The target was a haem-binding uptake Tiki superfamily ChaN domain-containing protein from Pseudomonadota.

Target sequence: MKWYHIILYYLISSSAPLVAGDYQSIADQIKPNTITIIGETHKHPESITLFQSLISNHLKKNKCLTVGLEIASNQQSIIDKIKQGRAVVSDIEIPPMIDHPAFRKMIESLVKLQKTNECLKLIAIDAGDDVDLRRDEWMAIKLSEQVGKTPILVLLGNLHSLKRIDWDLSMTKDSPSVAEILSSQGYSIKSYPQIWTDKTCDDQNRFIKTDEAESLSLLNNHYISMLNAFEYKASEGVVDGILLWECKT

Starting nanobody, numbered sequentially along the chain: EVQLLESGGGLVQPGGSLRLSCAASGFTFRDYEMSWVRQAPGKGPEWVSGIEGYRGYGYYADSVKGRFTISRDNSKNTLYLQMNSLRAEDTAVYYCAKISEDPLGNLFEYRGQGTLVTVSS

In silico complex, binder last:
């Protein structure tokens, strides 16, 4: 099967409506000197659509953006070669837990956009086999190196997005997330995990503010898996909001 | 459903070695961080070691660092703990635990009875 046929079919099929959602509350917070972390449960295509909508919305305003990819940082040279036309997306090793068709298509779309938009920068932030640090520690280093006038937007698994995890240290080692590490170092972090009440509910979301009682309930209701952690008393300081995916009534 | 089955415990003298195994089923093993947790008689649980999913990077409690090695075989859905230079204070029931980034899982499931390690002269 020719590569052209796969791309053309996907482009025709993806002319379907963008997933509606309340992403504008997040888009308004993508700012200079700020790292915005979108949390996800992996392999939900609608999460990818939301993330691409945030990128597109920001670039339409003629503003620059740095996008972090959960890809081992020792593969940054492959991303750069793809931009130069000297490699293809299939040359990137993608961990199985995040590897799905929508994710690969997103990378292809971003690299194409980068060729025609000098204001989009793509960085690979995850720890590869060459790194002798925990993934969260390494990703915090890679993101902090990029803090400046250009806002940073990144999509990570939900646990990486929490600015505080109250680990029961009798049951686990203190394992601060990317967001907690960066926040404790004084960086401006905006954290927006996504929660699915049912994996079949994929076409509607709503934004839950931290002063709504539902935000605390969602954090404590096993939707974000935190083995060996205590329940939260407040959502403030943990997240800046929650995107909730639920079925139509 | 998530199932975790520990094995390999036994009686060993101080300075001896044991290798624990944990057979995992009911989830995509390679996607999840795994841990060993132990509970000595009359004590609360104590985290021992953890290992990342895909990359397999391991880390340890200070009390076991340099003596214990965590590993995984994602093709066999099996977690291991190699315990060397065992001490009396390592005597405990050892449990493997799944750490999940996916909210569809059960956060607090220890499956099976664990495996008893007794270090005694």
């Amino acid at each position: 099967m020719k590569w052209y046929h796969i791309i053309l079919y996907y482009l025709i099929s993806s002319s379907a409506p963008l997933v509606a959602g309340d992403y504008q509350s997040i888009a308004d917070q993508i700012k200079p000197n700020t790292i915005t972390i979108i949390g996800e449960t992996h392999k939900h295509p609608e999460s990818i659509t939301l993330f691409q909508s945030l990128i597109s919305n920001h670039l339409k305003k003629n503003k620059c953006l740095t996008v972090g990819l959960e890809i081992a940082s020792n593969q940054q040279s492959i991303i750069d070669k793809i931009k130069q036309g000297r490699a293809v997306v299939s040359d990137i090793e993608i961990p199985p837990m995040i590897d799905h068709p929508a994710f690969r298509k997103m990378i292809e779309s971003l690299v194409k956009l980068q060729k025609t938009n000098e204001c989009l920068k793509l960085i690979a932030i995850d720890a590869g086999d060459d790194v002798d640090l925990r993934r969260d520690e390494w990703m915090a280093i890679k993101l902090s190196e990029q803090v400046g006038k250009t806002p940073i937007l990144v999509l990570l698994g939900n646990l990486h997005s929490l600015k505080r995890i109250d680990w029961d240290l009798s049951m686990t080692k203190d394992s601060p997330s990317v967001a907690e590490i960066l926040s404790s170092q004084g960086y401006s972090i905006k954290s927006y995990p996504q929660i699915w009440t049912d994996k079949t509910c994929d076409d509607q979301n709503r934004f839950i503010k931290t002063d709504e009682a539902e935000s605390l309930s969602l954090l404590n209701n096993h939707y974000i898996s935190m083995l060996n952690a205590f329940e939260y008393k407040a959502s403030e300081g943990v997240v800046d909001g929650i995107l909730l995916w639920e079925c139509k009534t | 459903e998530v199932q975790l089955l520990e094995s390999g415990g036994g009686l060993v003298q101080p300075g001896g070695s044991l290798r624990l195994s944990c057979a995992a089923s009911g989830f995509t093993f390679r996607d999840y961080e795994m841990s060993w947790v132990r509970q000595a008689p009359g004590k609360g649980p104590e985290w021992v070691s953890g290992i990342e999913g895909y990359r397999g990077y391991g880390y340890y409690a200070d009390s076991v660092k340099g003596r214990f090695t965590i590993s995984r075989d994602n093709s066999k859905n099996t977690l291991y703990l190699q315990m060397n230079s065992l001490r009396a204070e390592d005597t405990a029931v050892y449990y493997c635990a799944k750490i999940s980034e996916d909210p569809l899982g059960n956060l607090f499931e220890y499956r099976g009875q664990g495996t008893l390690v007794t270090v005694s002269s």

Nothing was measured in the laboratory; all structures and effects on binding were computed predictions.

## Step 1: Y59W and P103S

When Y59W and P103S were introduced into the binder, predicted binding weakened sharply. Y59 in CDR2 had rested against target R134, and P103 in CDR3 against target T41 and Y223. The variant could not be placed reliably on the target, and this step alone could not separate the two swaps. The starting design was kept.

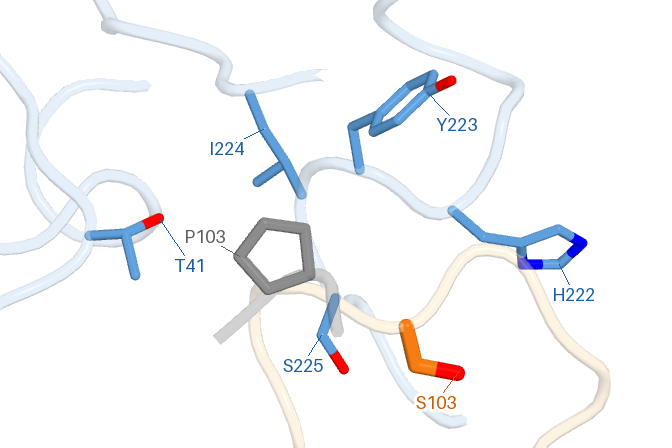
P103S near target T41 and Y223, with the variant laid onto the earlier pose, the old side chain gray, the new one orange and target residues blue. Only one of the repeated predictions is pictured each time, with dashes for its possible hydrogen bonds; the discussion ignores those that don't recur across predictions.

## Step 2: L107R

L107R rendered the binder about as potent as before in the prediction, and was not adopted. In CDR3, leucine had touched target S225 and M226. Arginine kept the S225 contact and formed a backbone hydrogen bond there, while binder P103 lost target Y223. The gains and losses may have cancelled.

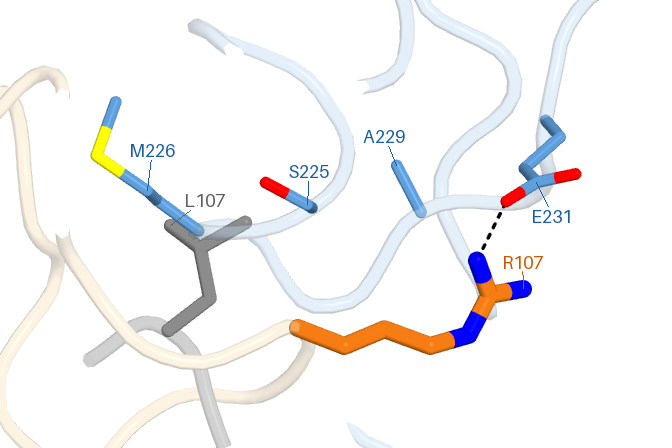
L107R near target S225 and M226, with the old binder laid onto the new pose.

## Step 3: E52Y

Following E52Y, the target was predicted to be bound far worse than by the starting design. E52 in CDR2 had lain against target R135 and hydrogen-bonded to its backbone. No dependable pose emerged with tyrosine, whose bulky ring perhaps could not stand in for the carboxylate as an acceptor. E52 stayed.

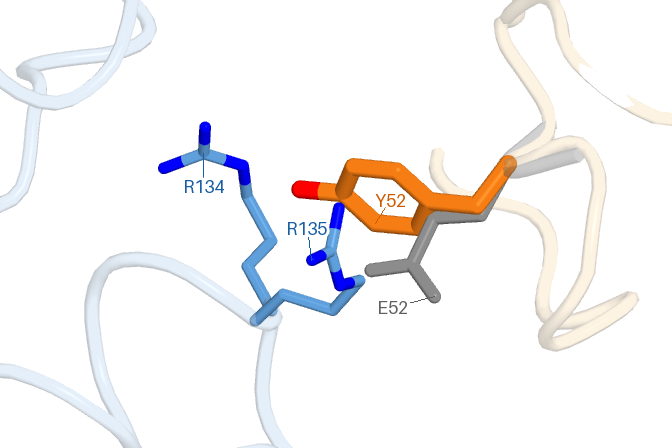
E52Y near target R134 and R135, with the variant laid onto the earlier pose.

## Step 4: D31I

The main point about D31I was that it greatly weakened the modelled interaction. D31 in CDR1 had touched target M97. Isoleucine might seem a natural partner for methionine, but the variant had no convincing placement, and the old contact did not explain why. The swap was dropped.

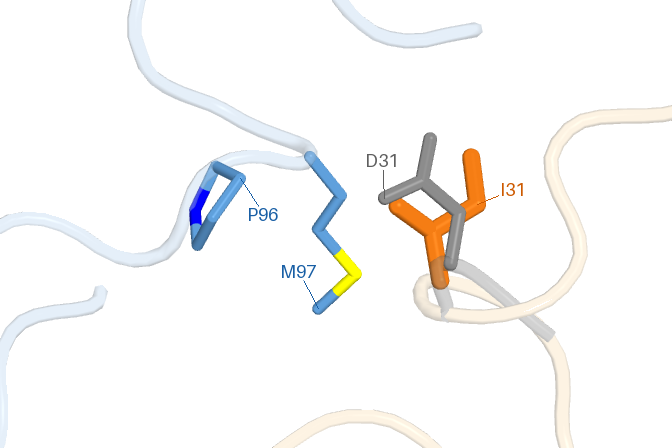
D31I near target P96 and M97, with the variant laid onto the earlier pose.

## Step 5: P103S

When P103S was introduced alone, predicted binding improved. Proline had sat against target T41 and Y223, whereas serine only grazed target N158; elsewhere, binder R55 gained contact with target D129. Removing the rigid ring may have let CDR3 settle more comfortably. This became the best design so far, and the comparison pointed to Y59W as the liability in step 1.

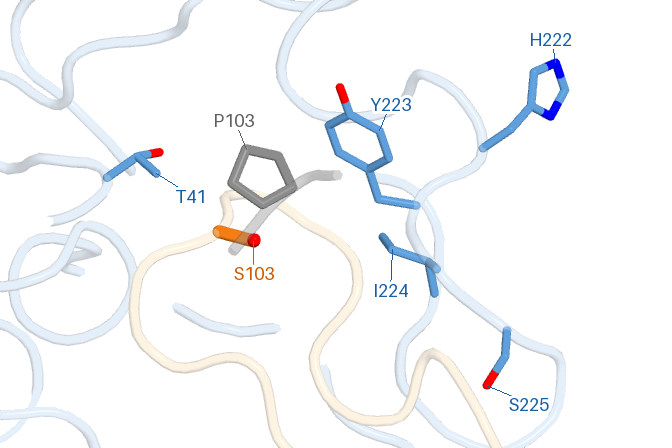
P103S near target T41, H222 and Y223.

## Step 6: N106R

N106R rendered the binder more potent in the model, and was carried forward with P103S. In CDR3, asparagine had hydrogen-bonded to the backbone of target S225, while the longer arginine lay against target H222. The pose shifted: binder E101 gained hydrogen bonds to target T41 and N158, and the backbone of binder S103 bonded to target H44. The benefit probably came from this wider reseating of the loop.

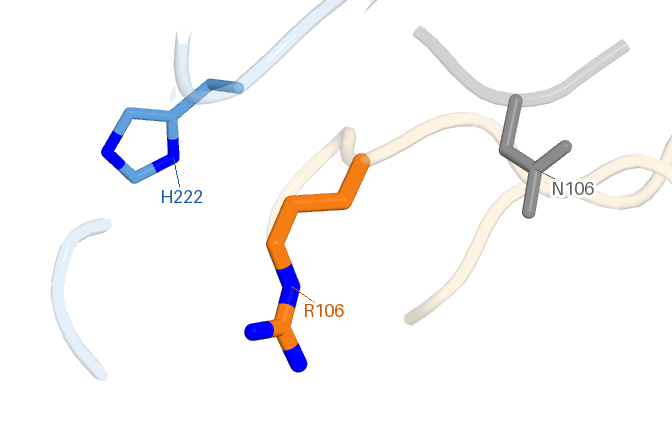
N106R beside target H222, with the old binder laid onto the new pose.

## Step 7: Y59W

Following Y59W, the target was expected to be bound far worse than by the best design so far. Tyrosine had touched target R134 and S175; tryptophan touched R134 and K173. Binder Y32, P45 and Y54 also lost their respective contacts with target M97, L169 and P95, suggesting that the larger ring disturbed the fit in this background. Y59 was retained.

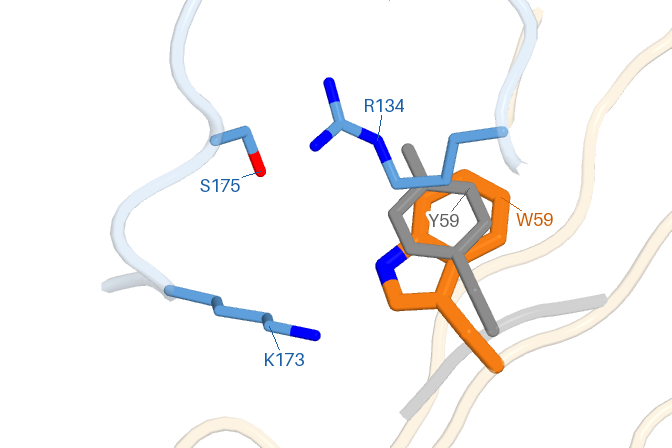
Y59W among target R134, K173 and S175.

## Step 8: Y57L and Y59E

What mattered about Y57L with Y59E was that the pair severely weakened the predicted interaction. Y57 in CDR2 had lain along target D132, L133 and R134, hydrogen-bonding to the first two; leucine, lacking both ring and hydroxyl, hardly reached them. E59 formed a salt bridge with target R134, but the pose shifted and binder E52 lost its bond to target R135. The new charge pairing evidently did not offset the losses, and neither swap was kept.

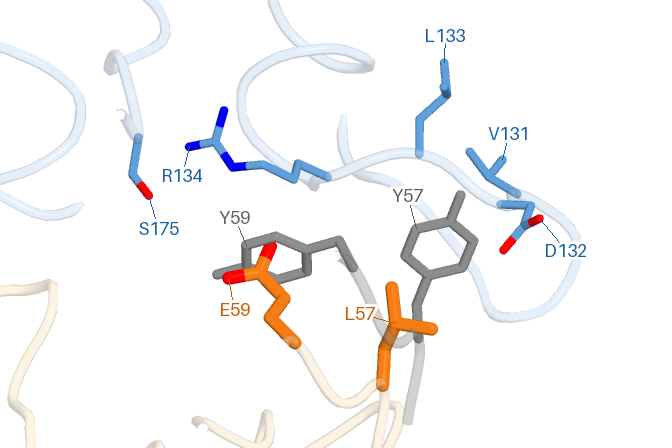
Y57L and Y59E near target D132, L133, R134 and S175.

## Step 9: Y59W and E109F

When Y59W and E109F were introduced together, computed binding improved, and both were carried forward. This time W59 lay against target R134 and D174, hydrogen-bonding to the D174 backbone and to S175. In CDR3, F109 kept glutamate's backbone bond with target M226 and traded a hydrogen bond to target N228 for packing against L227 and N228, a plausible home for a nonpolar ring.

Only E109F distinguished this variant from step 7, so it made the difference when W59 was present. Whether it would have helped alongside Y59 was untested.

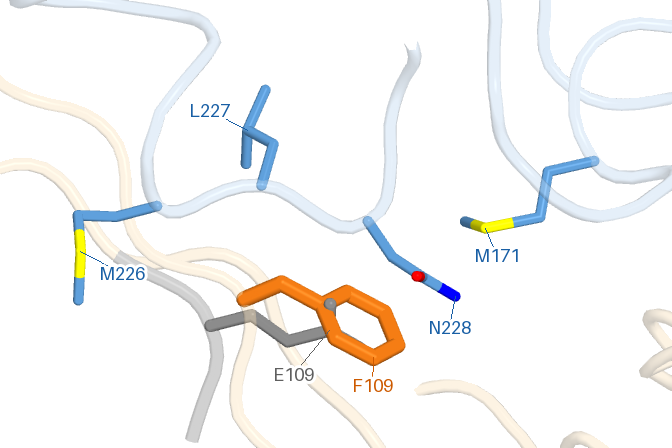
E109F near target M226, L227 and N228.

## Step 10: E52T and R55T

E52T with R55T rendered the binder far less potent in the prediction, and both CDR2 swaps were discarded. T52 touched target R134 but lacked glutamate's bond to the R135 backbone. R55 had hydrogen-bonded to the backbone of target G128, V131 and L133, and of these bonds T55 kept only that to V131. Threonine was probably too short for these roles, though the cost could not be divided between the swaps.

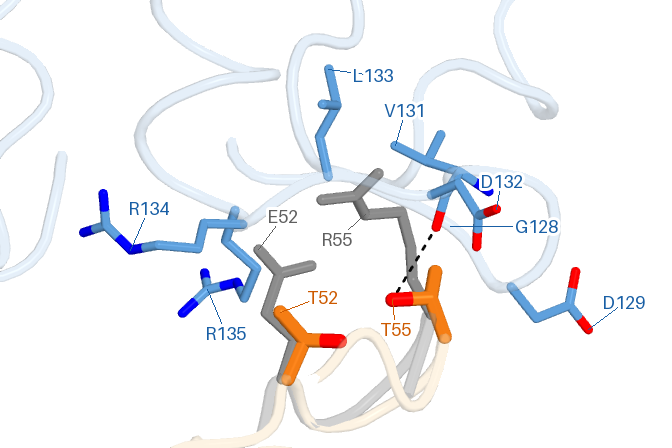
R55T and E52T near target G128, V131, L133 and R135, with the old binder laid onto the new pose.

## Step 11: Y54E and G105Y

Following Y54E and G105Y, modelled binding was far worse than for the best design so far. Y54 in CDR2 had covered target P96 and M97, and the backbone of G105 in CDR3 had bonded to target T41. The variant found no trustworthy pose. A charge beside a nonpolar patch, a large ring in place of glycine, or both could have been responsible. Neither was kept.

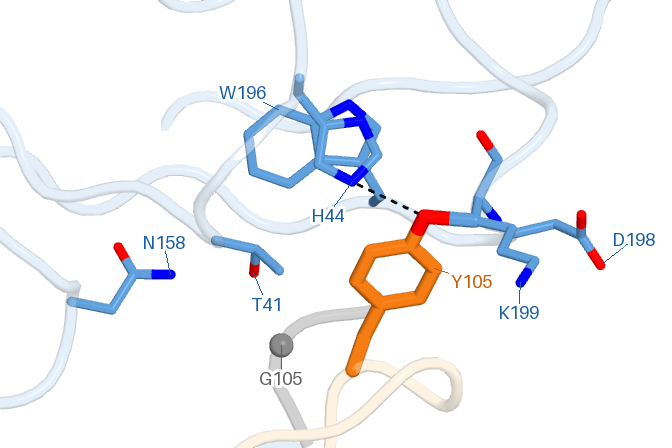
G105Y near target T41, H44, N158 and W196.

## Step 12: E101K

The thing to know about E101K was that it weakened the predicted interaction. E101 in CDR3 had hydrogen-bonded to target T41 and N158, whereas lysine made no lasting contact; binder W59 also lost its packing against target D174. Lysine's charged amine cannot accept hydrogen bonds as a carboxylate does, which likely mattered here. E101 stayed.

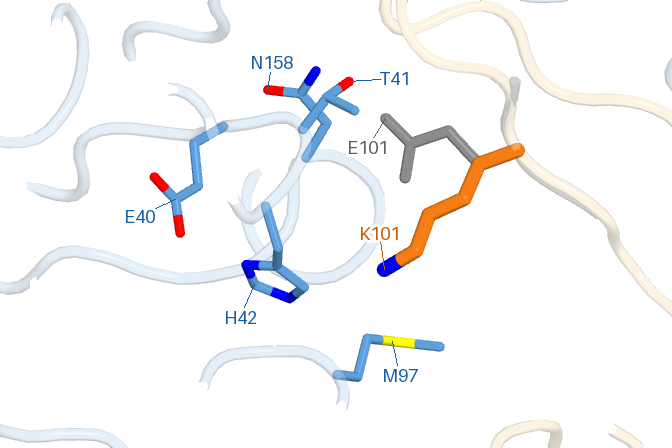
E101K near target E40, T41 and N158.

## Step 13: D102Q and S103E

When D102Q and S103E were introduced into CDR3, expected binding fell steeply, and the pair was rejected. Locally little changed: binder residue 102 still brushed target T41, and 103 kept its backbone bond to target H44. Elsewhere in the loop, binder I99 and L107 lost target L227, and F109 lost its backbone bond with target M226. One or both swaps may have altered the loop's shape.

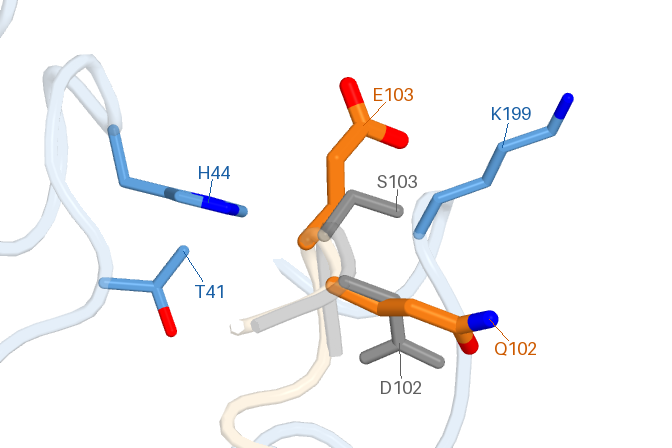
S103E and D102Q near target T41, H44 and K199.

## Step 14: W59Q

W59Q rendered the binder less potent in the model. Glutamine still touched target R134 but gave up tryptophan's contacts with D174 and S175, and binder E101 lost its bond to target N158. Contacts gained elsewhere did not compensate, suggesting that tryptophan was useful in the design carrying F109. W59 stayed.

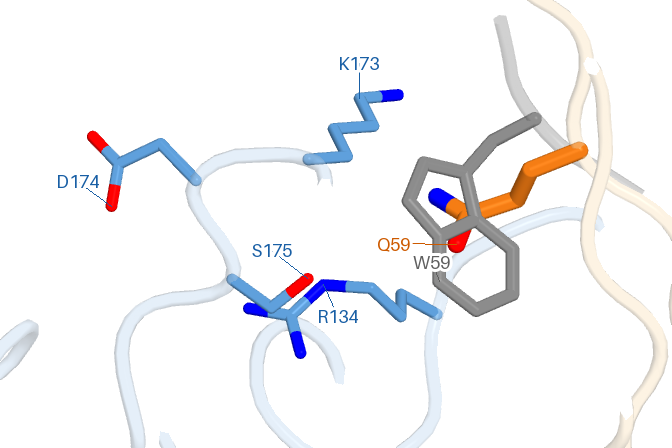
W59Q near target R134, D174 and S175.

## Step 15: F108H

Following F108H, the target was predicted to be bound worse than by the best design so far. F108 in CDR3 had rested against target M226, while histidine held no consistent contact. The smaller, more polar ring was presumably a poorer partner for methionine, and F108 was kept.

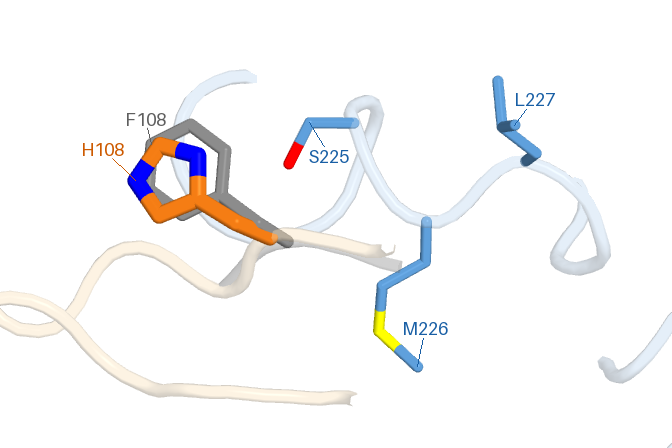
F108H near target S225, M226 and L227.

## The overall best design

The variant from step 9, carrying Y59W, P103S, N106R and E109F, ranked highest, with predicted binding far better than that of the starting design.

Its sequence: EVQLLESGGGLVQPGGSLRLSCAASGFTFRDYEMSWVRQAPGKGPEWVSGIEGYRGYGWYADSVKGRFTISRDNSKNTLYLQMNSLRAEDTAVYYCAKISEDSLGRLFFYRGQGTLVTVSS

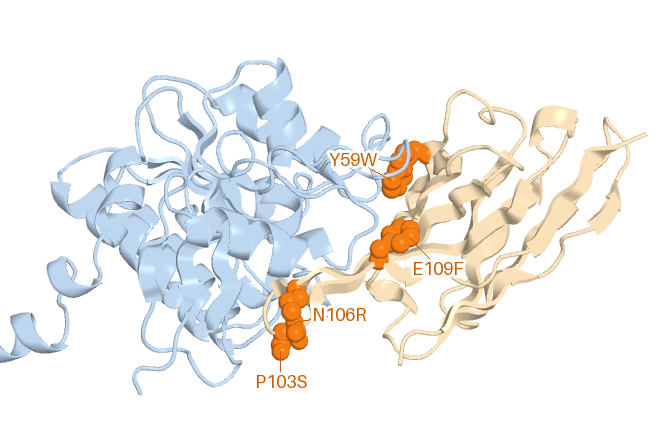
The whole final complex, with the target pale blue, the binder pale orange and side chains that differ from the start as orange spheres.

## What the predictions favored

In CDR2, the predictions favored long polar side chains able to reach the target's backbone between G128 and R135: glutamate at 52, arginine at 55 and tyrosine at 57, though the last two were changed only in pairs. Binder D31 and Y54 covered the patch around target M97. Tryptophan at 59 was favored only in the company of F109.

In CDR3, they favored an acceptor at 101 for target T41 and N158, serine over proline at 103, and arginine at 106 against target H222. Nonpolar rings at 108 and 109 suited target M226 and L227, with binder I99 and L107 also meeting L227.

The single swaps to avoid were isoleucine at 31, tyrosine at 52, lysine at 101, histidine at 108 and glutamine in place of W59. The disfavored pairs were Y57L with Y59E, E52T with R55T, Y54E with G105Y, and D102Q with S103E. Overall, the predictions favored preserving the CDR2 hydrogen bonds together with the nonpolar contacts of CDR3.